# Reading mutations in a nanobody against a PTS IIB subunit

How can a binder cover a greasy patch of helix while satisfying the acidic and amide groups beside it? Nonpolar surface gains from leaving water, whereas buried polar groups need new hydrogen-bond partners. That is the problem at this site on the lactose/cellobiose-specific IIB subunit of the Anaerofustis phosphotransferase system (PTS).

Target sequence: MITVLVVCGSGVATSTLASEKLKSLCKDENIEIDTYQCKTSDAKARKKMIDPDIIVTTTNMNEEFDIPVINGKALISEVGIKEFKLEFFEAMVKLLGSKSSSVQNG

Starting nanobody (VHH): AVQLQASGGGFVQPGGSLRLSCAASGFTFSNATMGWFRQAPGKEREFVSYILGISGVTYYADSVKGRFTISRDNSKNTVYLQMNSLRAEDTATYYCAKGVRGRVGITVEEYDYWGQGTQVTVSS

Co-folded model of the target and the binder:
Amino acid sequence: MITVLVVCGSGVATSTLASEKLKSLCKDENIEIDTYQCKTSDAKARKKMIDPDIIVTTTNMNEEFDIPVINGKALISEVGIKEFKLEFFEAMVKLLGSKSSSVQNG
Amino acid sequence: AVQLQASGGGFVQPGGSLRLSCAASGFTFSNATMGWFRQAPGKEREFVSYILGISGVTYYADSVKGRFTISRDNSKNTVYLQMNSLRAEDTATYYCAKGVRGRVGITVEEYDYWGQGTQVTVSS
Repeated sequence: MITVLVVCGSGVATSTLASEKLKSLCKDENIEIDTYQCKTSDAKARKKMIDPDIIVTTTNMNEEFDIPVINGKALISEVGIKEFKLEFFEAMVKLLGSKSSSVQNG
Repeated sequence: AVQLQASGGGFVQPGGSLRLSCAASGFTFSNATMGWFRQAPGKEREFVSYILGISGVTYYADSVKGRFTISRDNSKNTVYLQMNSLRAEDTATYYCAKGVRGRVGITVEEYDYWGQGTQVTVSS
């Protein structure tokens, strides 16, 4: 099972909306994911604690991470949602391929 | 009942091309992950490619990447495999498969329904 850290710079309502929209997009593709949410300032600590497979952000982040970081502003604005879906699911299928080749989903 | 009918196999020379088709029925095709696997005599089924239902995002085994293209036509409930630059090593029975709900991957356990297969033979 893929774990996604959703990073937002604004309040809880925005991060909840982004997380729920992302889950809905995955459900439409018949894919289940786990999501966790945090503010930009907490992203480094939360990445370390949760060890997510992918980061989706609705704000600008200065930090570099060793996992995919995808701009998810379209989850809130709906502008460019088709392009976001392509980028996100391309990352997803690469992650799923890597996990399936070594261990069962879990 | 779920049915997957694969076709389009045949005999072809190395460097040649074939296009496989898989007609599907008995499930909601448009959101299902569809895949192609192949099995040579005496070997296990091996992953070839899959395609997601809505986004159409694709994934390929390294052995076929750049030579094979998976596609789908949701209006015809059909998935395709265009095979180019064929090699003797591509000789196998090719199976289309429907992904298990909630799973995507490259192992046979991620697929719950299988077509009968179509034979592809690449020989000089």

All structures here are modeled, and the effects on binding are computed estimates that no experiment has tested. Residues are numbered sequentially along each chain, not by an antibody scheme. Every mutation lies in the nanobody's binding loops (CDRs), and each candidate is compared with the parent sequence, the best design so far.

1. What does L52Y do in CDR2? Result: The candidate is a poorer predicted binder. Leu52 nestles among target Glu29, Ile31, Phe89 and Val93, while the variant has no reliable modeled placement. Tyrosine may be too bulky or polar here, and leucine stays.

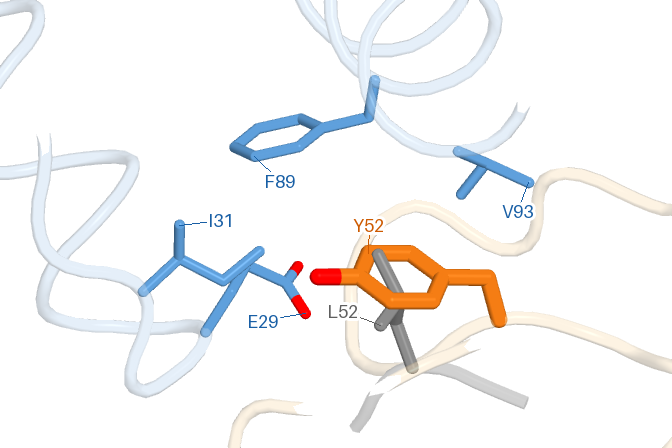
L52Y, with the old side chain gray, the new one orange, and target Glu29, Ile31, Phe89 and Val93 blue. In every panel, a dashed line is a polar contact in that particular model; a bond that most other predictions lack is treated as absent in the text.

2. How does V57N fare in CDR2? Result: The predicted effect is negative. Val57 rests against target Phe89, Glu90 and Val93. The variant's position is uncertain, but an amide plausibly suits this largely nonpolar contact less well. Valine remains.

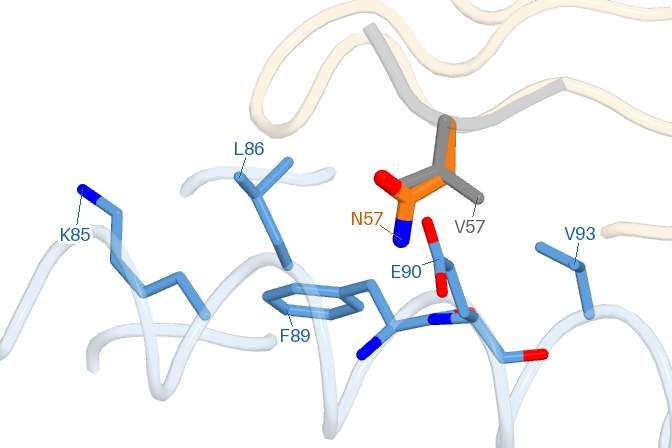
V57N overlaid on the parent's pose, near target Phe89, Glu90 and Val93.

3. What follows from Y59W in CDR2? Result: It is predicted to be neutral and is not adopted. Tryptophan keeps tyrosine's contacts with target Val93 and Gly97 and adds Lys94, so either ring appears to serve.

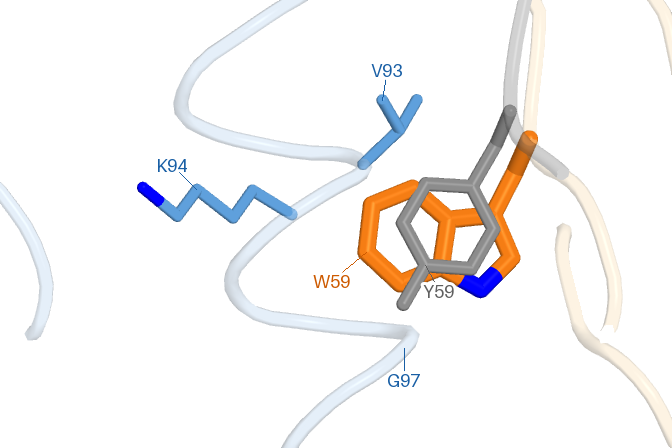
Y59W beside target Val93, Lys94 and Gly97.

4. What about V57I, which adds one carbon? Result: It is inferior by the score and is dropped. Valine's fit against target Phe89, Glu90 and Val93 gives way to an uncertain complex. Since isoleucine is also nonpolar, size seems to matter too.

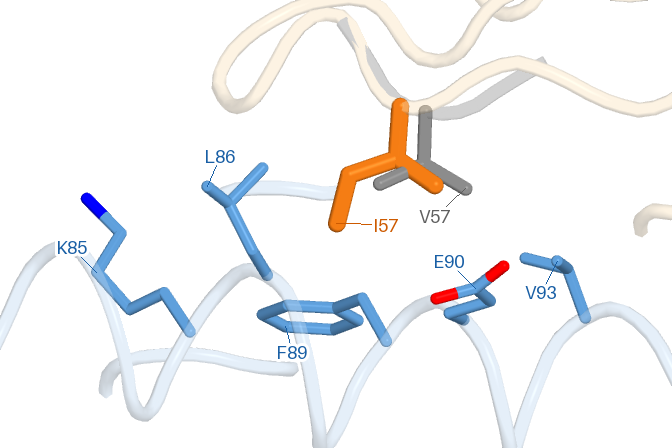
V57I facing target Leu86, Phe89, Glu90 and Val93.

5. How does I54G in CDR2 combine with V100N and R101T in CDR3? Result: The predicted effect is neutral, and the parent sequence stands. Gly54 keeps the backbone hydrogen bond to target Glu29 but loses isoleucine's packing against Asp28 and Glu29. Binder Leu52 also loses Glu29. Asn100 newly grazes target Asn30, which Thr101 contacts as arginine did. These changes may be minor or may cancel.

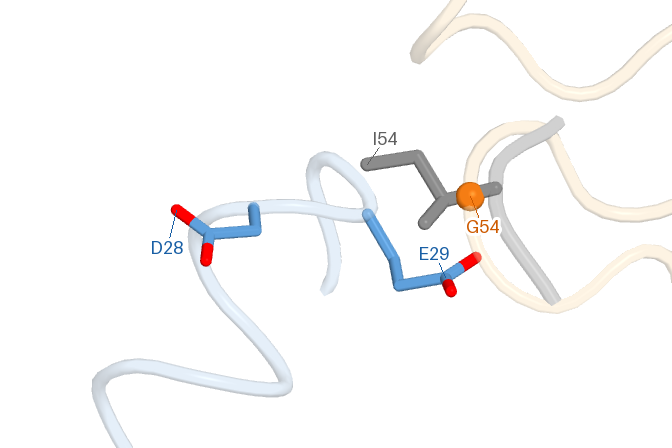
I54G next to target Asp28 and Glu29.

6. What happens when V57F joins G102R and I106S in CDR3? Result: The set is predicted to be deleterious and is discarded. In the parent, Val57 meets the target helix, Gly102 pairs its backbone with that of target Asn30, and Ile106 touches target Ser100. No dependable complex emerges for the variant. Crowding at position 57 is plausible, but no mutation is isolated.

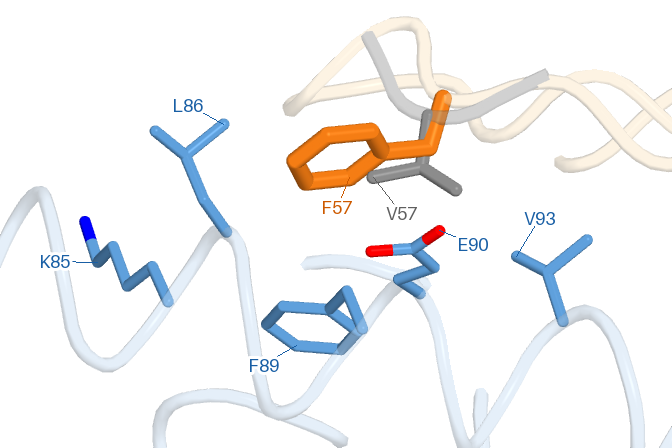
V57F near target Leu86, Phe89, Glu90 and Val93.

7. What does G53L do in CDR2? Result: This is a better predicted binder and becomes the parent sequence. Leu53 only brushes target Glu29, to which glycine made a backbone hydrogen bond, so local contacts do not explain the gain. In CDR3, the Val100 and Arg103 backbones gain bonds to target Asn30, while Gly102 loses its backbone-to-backbone pairing. The loops may have settled differently.

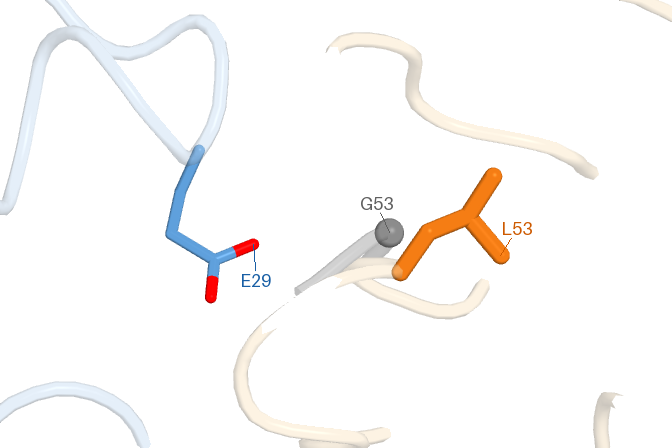
G53L beside target Glu29.

8. How do V100S, G102R and V104S fare in CDR3? Result: Their predicted effect is negative, and none is kept. The parent's Val100 and Gly102 backbones bond to target Asn30, and its Val104 lies against target Asn30, Ile31 and Leu96. The variant cannot be placed reliably. Losing nonpolar cover at position 104 is one possible cause.

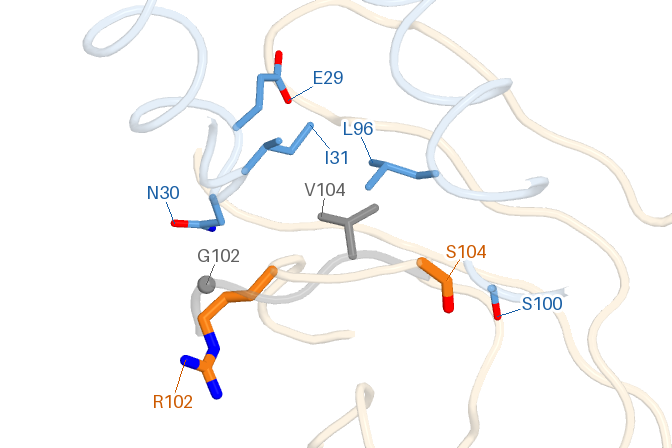
V104S and G102R near target Asn30, Ile31 and Leu96.

9. What comes of V57L? Result: It is a far poorer predicted binder, so valine stays. Val57 now touches target Leu86 as well as Phe89, Glu90 and Val93, whereas leucine leaves the binding arrangement unresolved. Its longer reach may exceed the available space.

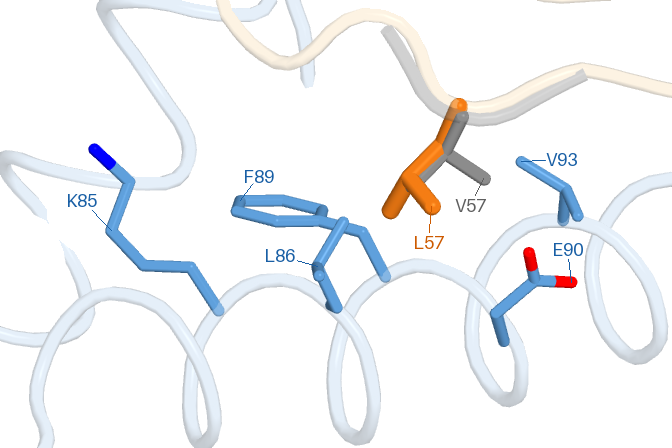
V57L overlaid on the parent's pose, near target Leu86, Phe89, Glu90 and Val93.

10. What does S55Q do in CDR2? Result: It is predicted to be strongly deleterious and is set aside. Ser55 bonds to target Glu29 through both backbone and hydroxyl. The variant's contacts are uncertain, but glutamine is probably too long to reproduce that geometry.

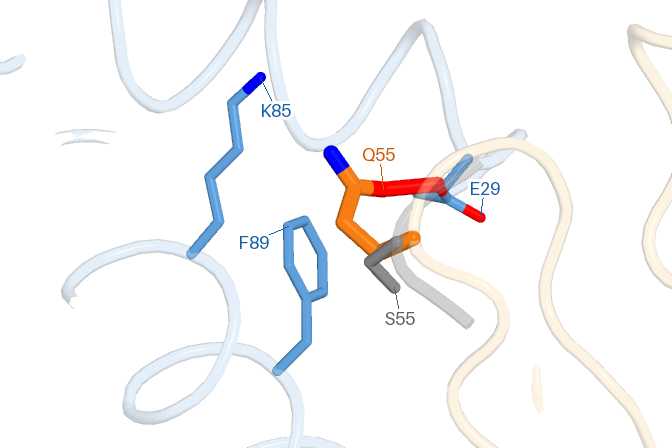
S55Q beside target Glu29, Lys85 and Phe89.

11. How does N31T in CDR1 combine with S55Y and V57Y? Result: The candidate is far inferior by the score and is dropped. Binder Asn31 only skims target Asp28 and Asn30, while Ser55 bonds to target Glu29 and Val57 fits against the helix. With no trustworthy complex to inspect, suspicion falls on the two large rings replacing small side chains.

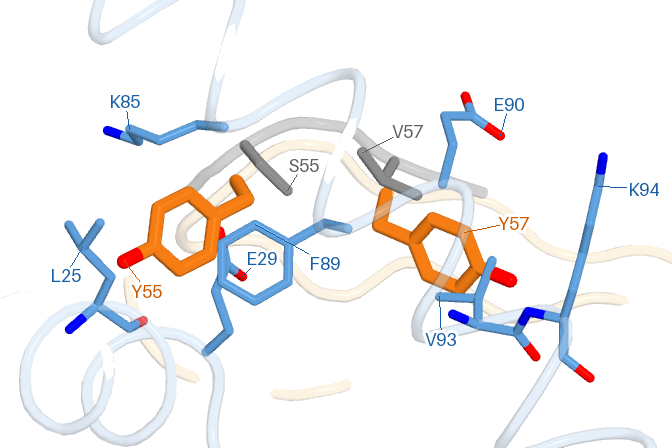
V57Y and S55Y overlaid on the parent's pose, near target Glu29, Phe89 and Val93.

12. What follows from I54T, Y59R and R101P? Result: The predicted effect is strongly negative, leaving the parent sequence unchanged. Ile54 contacts target Asp28 and Glu29, Tyr59 covers target Val93 and Gly97, and Arg101 grazes target Asn30. The variant finds no convincing placement. Lost packing or a proline-constrained CDR3 could be responsible.

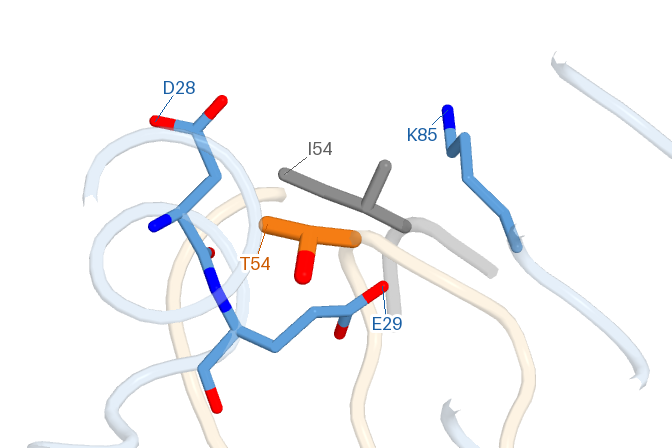
I54T overlaid on the parent's pose, near target Asp28, Glu29 and Lys85.

13. What about N31T with V100A and R101T? Result: The combination is predicted to be beneficial and is carried forward. Thr31 lightly touches target Glu29 in addition to Asp28 and Asn30. Ala100 retains the backbone bond to target Asn30, and Thr101 remains peripheral. Binder Ile54 loses its packing against Glu29. These contacts offer no clear explanation.

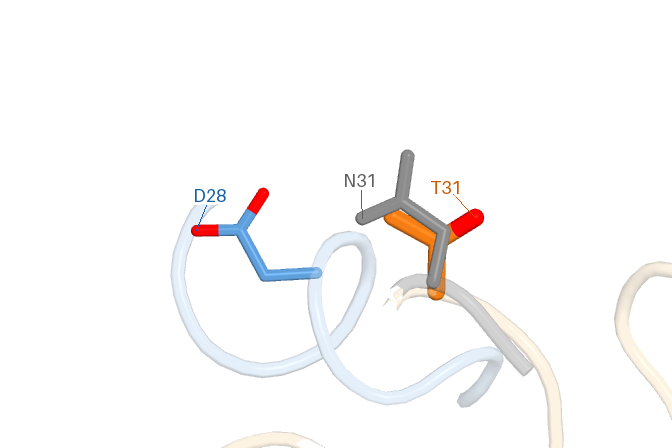
N31T next to target Asp28.

14. How do G102L, I106D and E110N fare in CDR3? Result: Superior by the score, this becomes the parent sequence. Leu102 keeps the backbone bond to target Asn30 and adds packing against Asn30, Ile31 and Glu32. Asp106 bonds to target Ser100, where isoleucine merely brushed Gly97. Position 110 makes no lasting contact either way, and binder Arg103 loses its bond to Asn30. The new contacts may both help, but their shares cannot be separated.

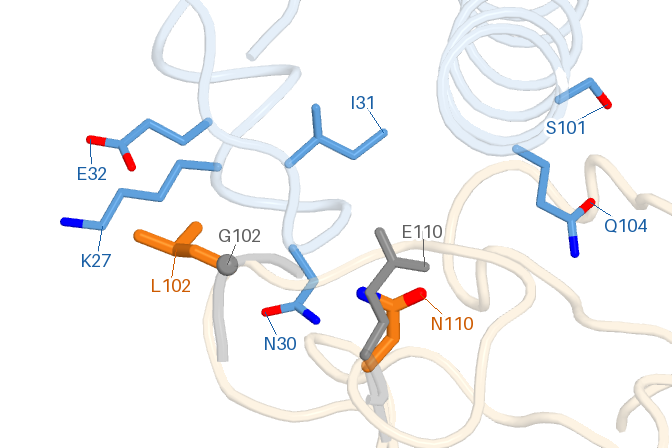
G102L and E110N, with target Lys27, Asn30, Ile31 and Glu32.

15. What does L52E do? Result: It gives a much poorer predicted binder and is discarded. Leu52 sits among target Glu29, Ile31, Phe89 and Val93. The variant's placement is unreliable, but glutamate would probably bury a charge beside another acid.

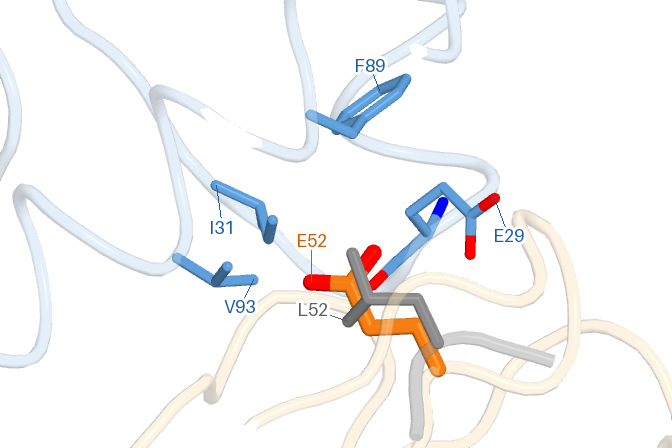
L52E overlaid on the parent's pose, among target Glu29, Ile31, Phe89 and Val93.

16. What happens with T31V in CDR1 plus G99S and T101L in CDR3? Result: The set is predicted to be highly deleterious and is not kept. All three parent residues only graze target Asn30, with Thr31 also skimming Asp28, yet the variant yields no dependable complex. Such light contacts leave the large loss unexplained.

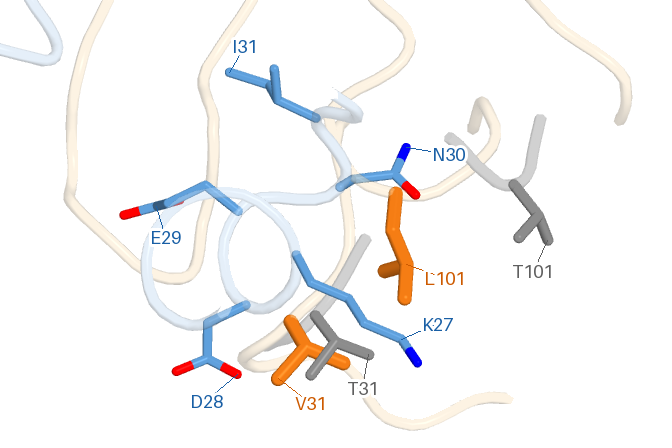
T101L and T31V overlaid on the parent's pose, near target Asp28, Glu29 and Asn30.

17. What comes of L53P in CDR2? Result: The predicted effect is strongly positive, and proline is kept. Pro53 presses against target Glu29, which leucine only brushed. The binder's Thr31 and Arg103 backbones gain bonds to target Asn30, although Ala100 loses its own, and Leu52 and Leu102 lose contact with target Ile31. Proline's ring may hold CDR2 in a favorable shape.

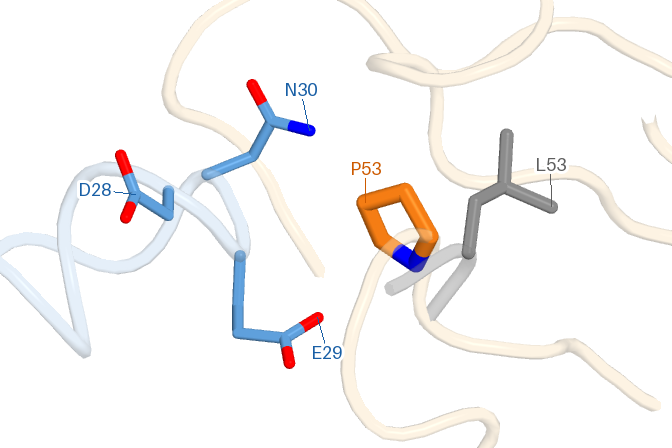
L53P beside target Asp28, Glu29 and Asn30.

Candidate 17 is the best overall, a far better predicted binder than the start, with a confidently modeled interface. It carries N31T, G53P, V100A, R101T, G102L, I106D and E110N.

Final sequence: AVQLQASGGGFVQPGGSLRLSCAASGFTFSTATMGWFRQAPGKEREFVSYILPISGVTYYADSVKGRFTISRDNSKNTVYLQMNSLRAEDTATYYCAKGATLRVGDTVENYDYWGQGTQVTVSS

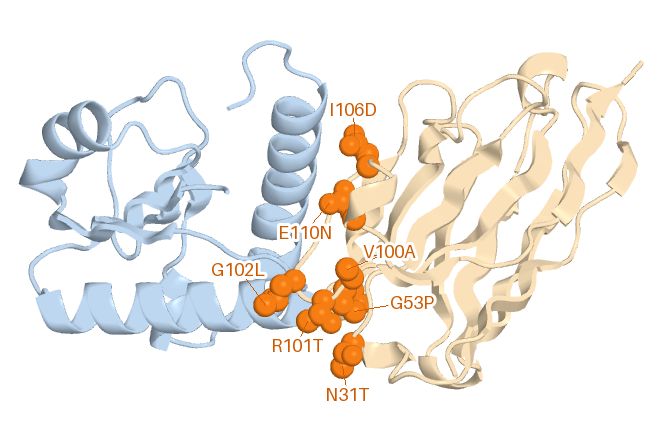
The final complex, with the target pale blue, the binder pale orange, and side chains that differ from the start as orange spheres.

What does this target want from a binder? Over its Phe89 and Val93, the predictions favor closely sized nonpolar side chains from CDR2: Leu52 and Val57, flanked by Tyr50 and an aromatic ring at position 59. Around target Glu29, they favor rigid Pro53, the short hydroxyl of Ser55, and backbone bonds from positions 54 and 55.

Target Asn30 is the other polar anchor, bonded by binder Thr33 and the backbones of Thr31, Leu102 and Arg103. In the favored CDR3, Leu102 and Val104 add nonpolar cover and Asp106 bonds to target Ser100, although those positions change only in combinations.

The predictions argue against tyrosine or glutamate at binder position 52, glutamine at 55, and larger or polar replacements at 57, where even one extra carbon is unfavorable.